Client: The target is a Deinococcus protein containing an RNA polymerase sigma-70 region 2 domain. Its site spans helices and neighbouring loops.

Target sequence: MSIVSHVELGADAPLDVHAALLHDMVASKGSDMTACIQTFHRLLFALAARYPFPDPEEAVYLALSDIRHCCPGWTSSRLPAKVWVLAVAKRRFDQVARVNPSDERC

Starting nanobody: QVQLQESGGGLVQAGGSLRLSCVASGRDFSSDVMVWFRQAPGKERKFVAAILGGDLQYAESVKGRFTISRDNAKNTVHLQMNSLKPEDTAVYYCHSYDYGTMKNYWGKGTQVTVSS

Co-folded model of the target and the binder:
């Protein structure tokens, strides 16, 4: 799977399944992880592969947990859903890998 | 204090090219998502392009025409805009979102005007 870009839905049906998921998660206050995992799992493992993690599955789990808990912040960010998800995951992966952790959470 | 400063805007004929730059200062941006937005008169700001590490994302309306790139050594992000159209006319903003503090950082914007 390429991280660089993904084909979106066609011109007359621009349903952003990533945005639809985040919208539902915001509405449910992050109560259901299953759809989040199914939708973002491959994307997050592709990003995690850029890090020297001894346990990339644990790092991805932490990132998914952050996405679940921080999803209300997606609306204020004004970012496309996929971009926001990757940004949250990158922040977590940087913290796990080697960067002095931020003391602040969402 | 975080500062983002855009440059490179101007007036260009349809079909022409411009290259925008955004210089960031006040902290290390090498791990940030850096984003270009644009705002046409009377409209809300719309996403144009983002760069996160090696991942590049584009609005559908600019795919194949615009290229985002980053020079971490200079703390600079670029937007190469080719095959410009009148509908690309807007103020272009450099943006960074700090996920730790949930703060949005915006540059002052640079005007791009594409004449037909």

Consultant: Every structure and binding effect we discuss is computed, not measured.

Client: In round one, does S31->R + Y58->W in the binder make the association less stable?

Consultant: No, it is predicted to be more stable, making this the current lead. In CDR2, W58 rests against target V83 and L86, where tyrosine had no lasting contact. Position 31 in CDR1 loses its hydrogen bond to target D94, and binder Q57 disengages as the pose shifts. The larger ring may cover nonpolar surface better, but neither edit is tested alone.

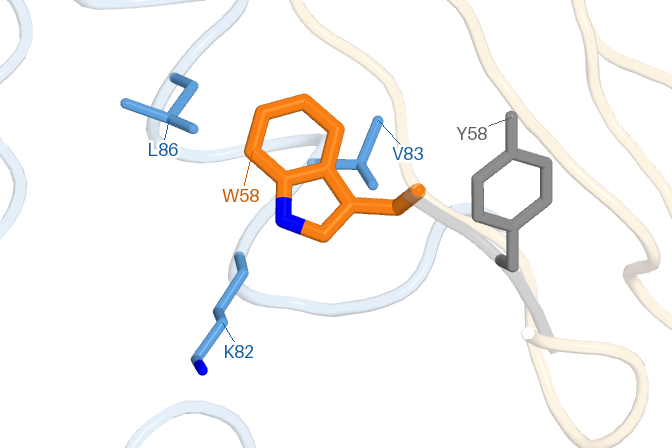
Y58->W near target V83 and L86, with the old side chain gray, the new one orange and target residues blue. Each close-up shows one of several predicted models, with close polar atoms joined by dashes; the description keeps to bonds found in a majority of the models.

Client: Would you keep G100->Y or drop it?

Consultant: Keep it; predicted binding improves. This CDR3 glycine only grazes target R91, whereas tyrosine packs against it, plausibly because a flat ring suits arginine. Binder V33 also reaches target L79.

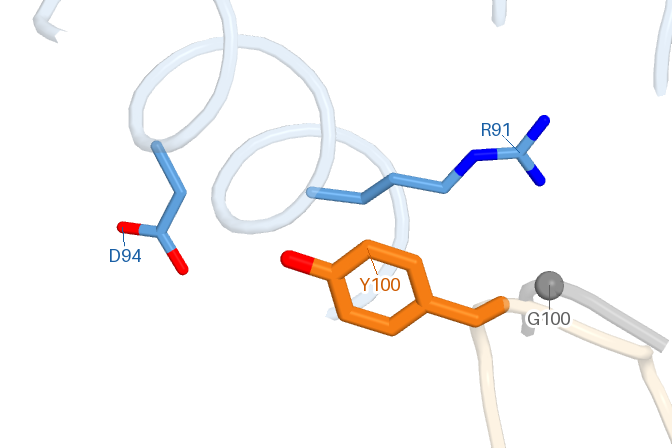
G100->Y beside target R91 and D94.

Client: What does N104->P do to binding?

Consultant: The prediction is negative, so N104 stays. This CDR3 asparagine hydrogen-bonds to the backbone of target S76. Proline cannot donate that bond and merely brushes target S76 and S77, which probably explains the decline.

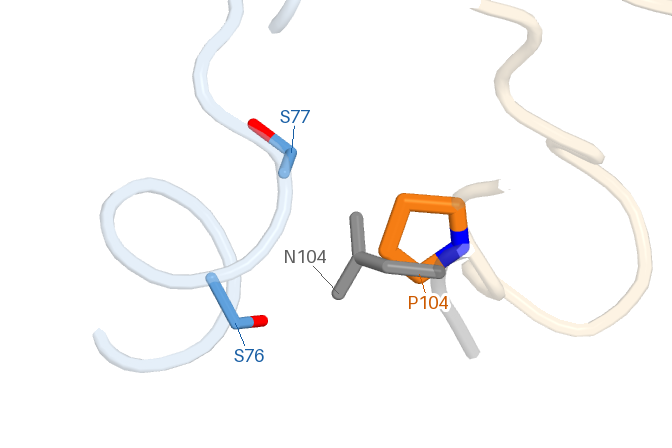
N104->P beside target S76 and S77.

Client: Would L52->Y + G54->I leave binding unaffected?

Consultant: No, modelled binding drops sharply, so both CDR2 edits go. L52 touches target A87 and K90; tyrosine keeps only K90, which position 54, previously free, now skims. The pose shifts, and binder L56 and W58 lose packing. Crowding from either edit is plausible.

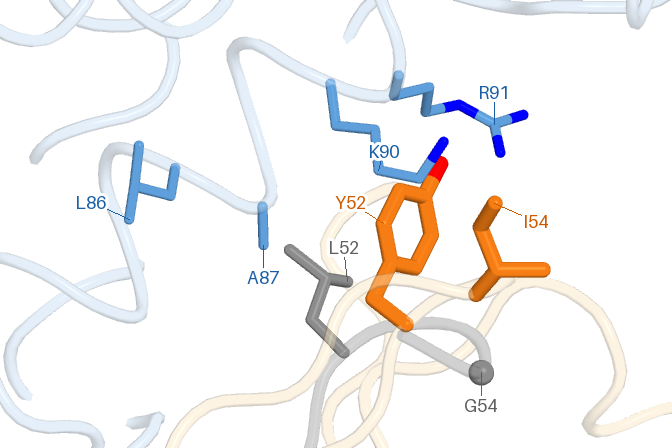
L52->Y + G54->I near target A87 and K90.

Client: Can I order H95->I without worrying about losing binding?

Consultant: No, binding is expected to drop, so keep H95. In CDR3, it hydrogen-bonds to the backbone of target S77, while isoleucine finds no steady partner. Binder N104 picks up that backbone in the shifted pose, apparently without compensating, and binder S61 loses target E8.

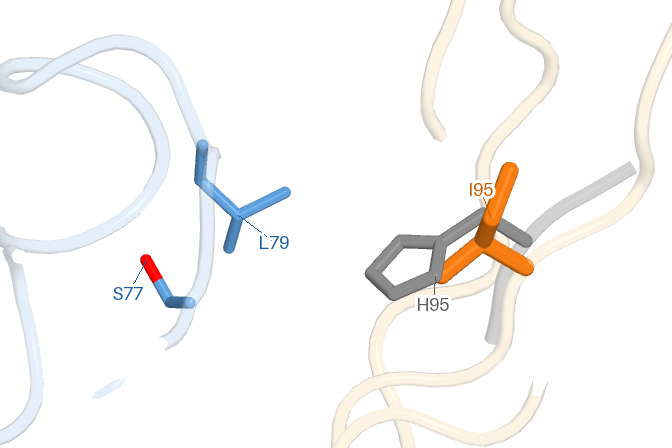
H95->I near target S77 and L79.

Client: Is L52->H + Y100->F worse at binding than the current lead?

Consultant: Yes, it is predicted to be worse and is set aside. Position 52 still meets target A87 and K90, and position 100 still meets target R91, so their own contacts don't explain it. The pose does move, costing binder L56 and W58 some packing.

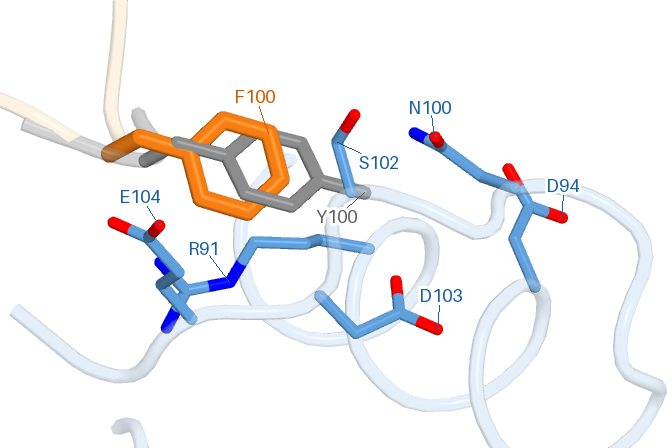
Y100->F near target R91, D94 and D103.

Client: Does D55->N + Y100->E destabilize the association?

Consultant: Yes, greatly in the prediction, so neither is kept. In CDR2, the salt bridge from D55 to target R50 becomes a hydrogen bond. E100, despite its opposite charge, hardly reaches target R91, where tyrosine packed. The pose shifts too, and either loss could matter.

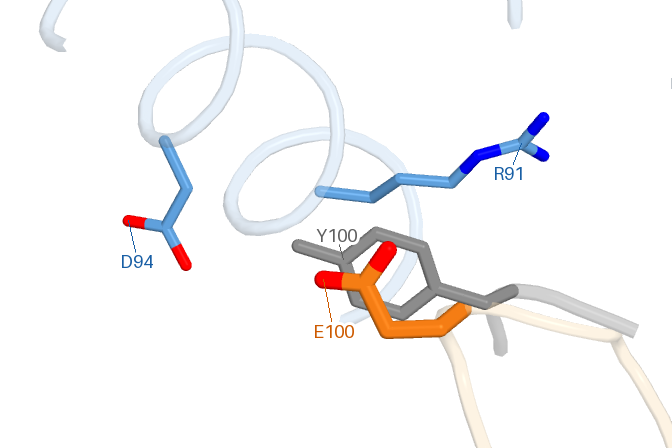
Y100->E beside target R91 and D94.

Client: Keep or drop L52->I + W58->Y?

Consultant: Drop it; computed binding suffers. As the pose changes, position 52 slides from target A87 and K90 to V83 and L86. Position 58 gives up target V7, V83 and L86. Isoleucine's different branching, the smaller ring, or both may spoil the fit.

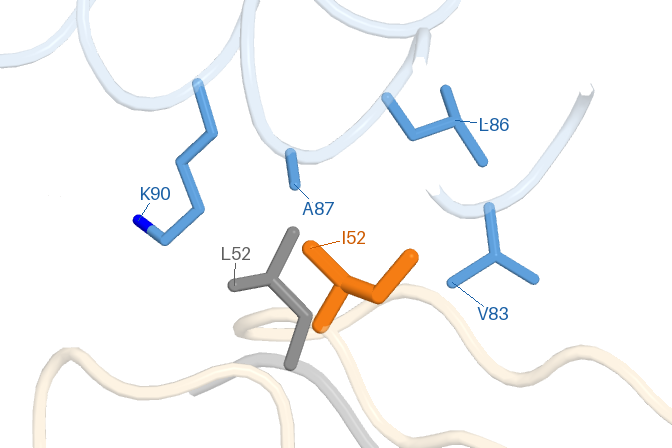
L52->I among target V83, L86, A87 and K90.

Client: What's the effect of Y99->K + T101->V?

Consultant: Positive, by prediction, and this CDR3 pair joins the current lead. K99 retains tyrosine's packing on target A87 and R91 and the backbone hydrogen bond to R91, and adds target K90. Position 101, formerly free, lightly touches target D103 and R105. Lysine's flexible hydrocarbon stem may suit this helix despite its positive charges, but the pose shifts and the edits can't be separated.

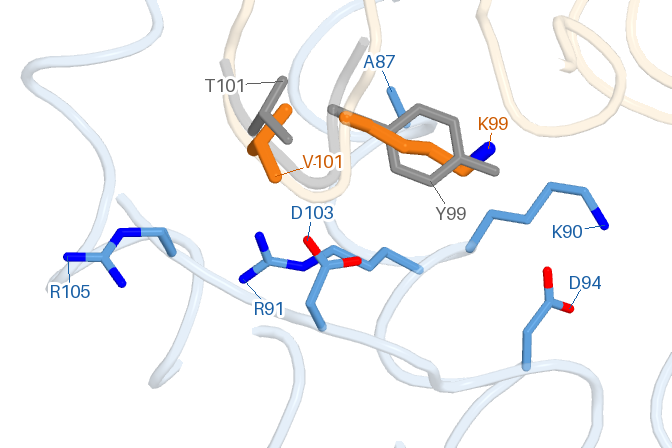
Y99->K + T101->V near target A87, K90, R91, D103 and R105.

Client: Is it true that R31->D + K99->Y would leave binding unchanged?

Consultant: No, predicted binding falls steeply, so the current lead stands. By now, R31 forms a salt bridge with target D103. Aspartate pairs with target K90 instead, but lies near target D94, which may repel it. Position 99 loses target K90, and the shifted pose breaks binder H95's hydrogen bond.

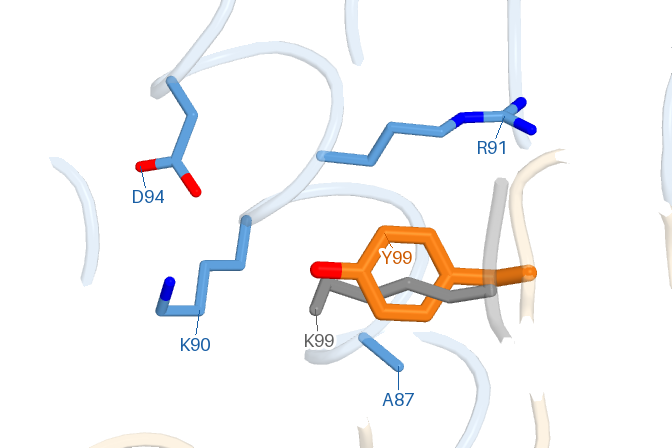
K99->Y near target A87, K90, R91 and D94.

Client: Can I safely order L52->F + D55->L?

Consultant: No, modelled binding drops, so skip it. F52 adds target V83 to leucine's contacts with L86 and A87, while L55 trades the salt bridge for packing on target L47 and R50. Extra nonpolar contact may not repay the lost charge pair, though the ring could also be at fault.

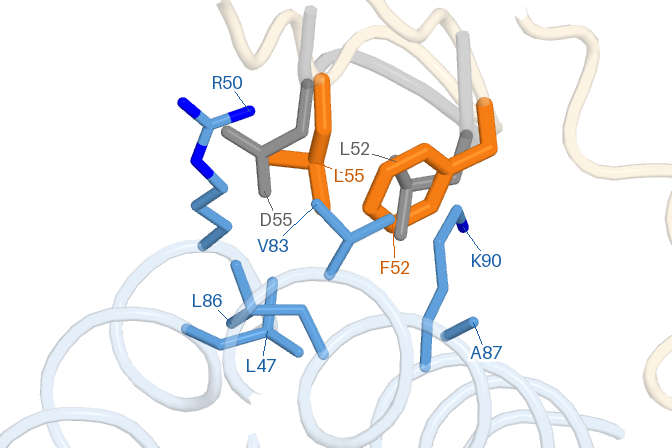
L52->F + D55->L near target L47, R50, V83, L86 and A87.

Client: Is Q57->F worse than the current lead?

Consultant: No, it is predicted to bind better and is carried forward. This CDR2 glutamine lies against target K82, V83 and L86; phenylalanine keeps just V83 and L86. A hydrophobic ring probably matches those two better than a polar amide does.

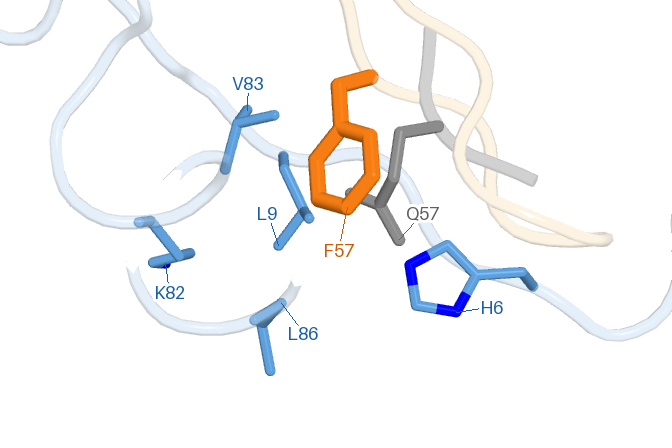
Q57->F beside target K82, V83 and L86.

Client: Does L56->P make the complex less stable?

Consultant: Yes, computed stability is far lower, so L56 remains. Leucine only brushes target I3, and proline target S2. The losses lie elsewhere: binder V35 leaves target L79, binder M102 leaves target W84, and binder Y100 loses its backbone hydrogen bond to target R91. Proline may distort CDR2 and disturb how the binder sits.

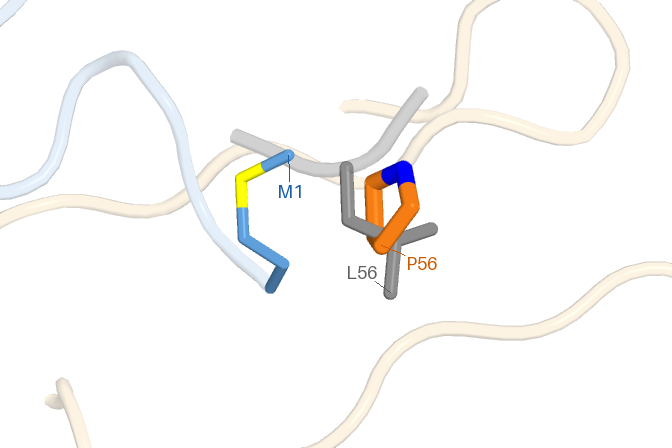
L56->P near target M1, with the old binder laid onto the new pose.

Client: Would you keep L52->W + D55->G?

Consultant: Drop it; predicted binding suffers badly. In the current lead, L52 nestles against target L86, A87 and K90, and D55 pairs with target R50. The variant has no reliable placement, so its contacts can't be interpreted.

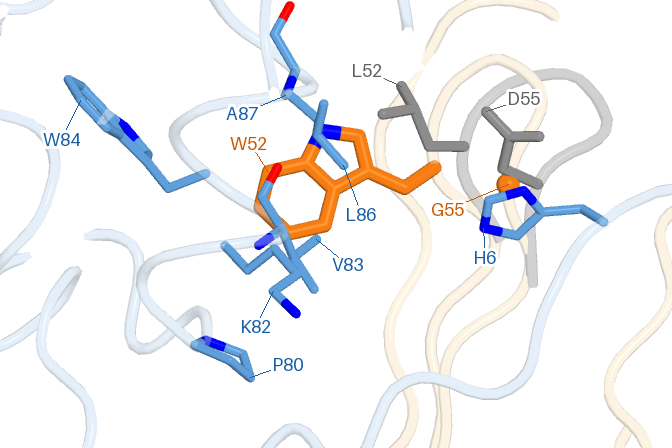
L52->W + D55->G laid onto the earlier design's pose, near target V83, L86 and A87.

Client: And the effect of L52->W alone?

Consultant: Strongly negative in the prediction, so leucine stays. Its fit against target L86, A87 and K90 again gives way to an uncertain pose. Tryptophan is enough to do this even with binder D55 intact, probably through sheer bulk.

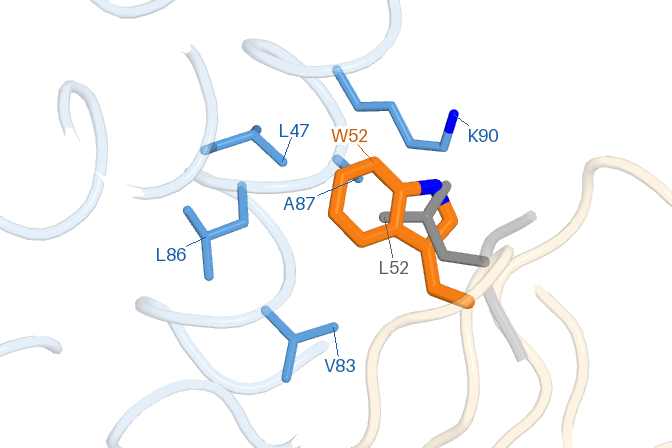
L52->W near target L86, A87 and K90.

Client: Would G54->W + W58->H leave binding unaffected?

Consultant: Yes, predicted binding is essentially unchanged, and the current lead stays. G54 grazes target S2 and I3, while W54 has no steady contact. Position 58 swaps a faint touch on target V7 for faint ones on S5 and H6. Both positions seem peripheral at this stage.

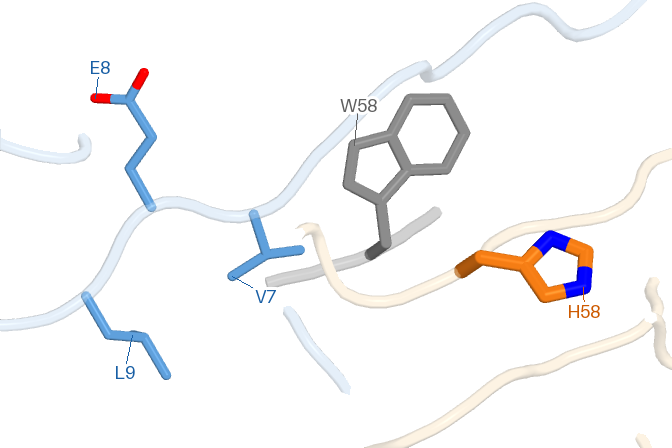
W58->H near target V7, E8 and L9.

Client: Which design is best overall?

Consultant: The one carrying S31->R + Q57->F + Y58->W + Y99->K + G100->Y + T101->V. It is predicted to bind far better than the start, with a confidently modelled interface.

Final sequence: QVQLQESGGGLVQAGGSLRLSCVASGRDFSRDVMVWFRQAPGKERKFVAAILGGDLFWAESVKGRFTISRDNAKNTVHLQMNSLKPEDTAVYYCHSYDKYVMKNYWGKGTQVTVSS

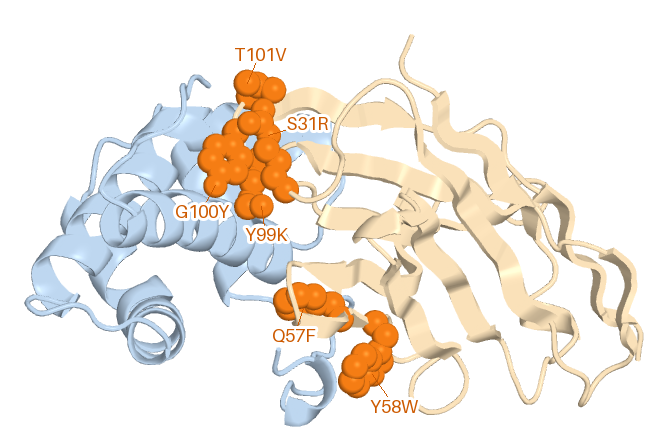
The final complex, with the target pale blue, the binder pale orange and side chains that differ from the start as orange spheres.

Client: So what does this target want from a binder?

Consultant: The predictions favor well-fitted hydrophobic side chains along the target helix bearing V83, L86 and A87: phenylalanine at binder position 57 and leucine at 52. Every variant replacing that leucine fares worse, though only tryptophan is tested alone. Binder Y100 suits target R91. Binder K99 against the same helix and binder D55 opposite target R50 also look favorable, on evidence from paired edits.

They also favor hydrogen-bonding side chains at binder H95 and N104, facing the backbone of target S77 and S76. Binder V35, F37, F47 and W106 cover the target loop from R78 to P80, and binder Y97 and M102 meet target W84, although none of these is varied.

The predictions argue against tryptophan at binder position 52, proline at 56 or 104, and isoleucine at 95. More tentatively, they discourage removing the charge at 55 or placing an acid at 31 or 100.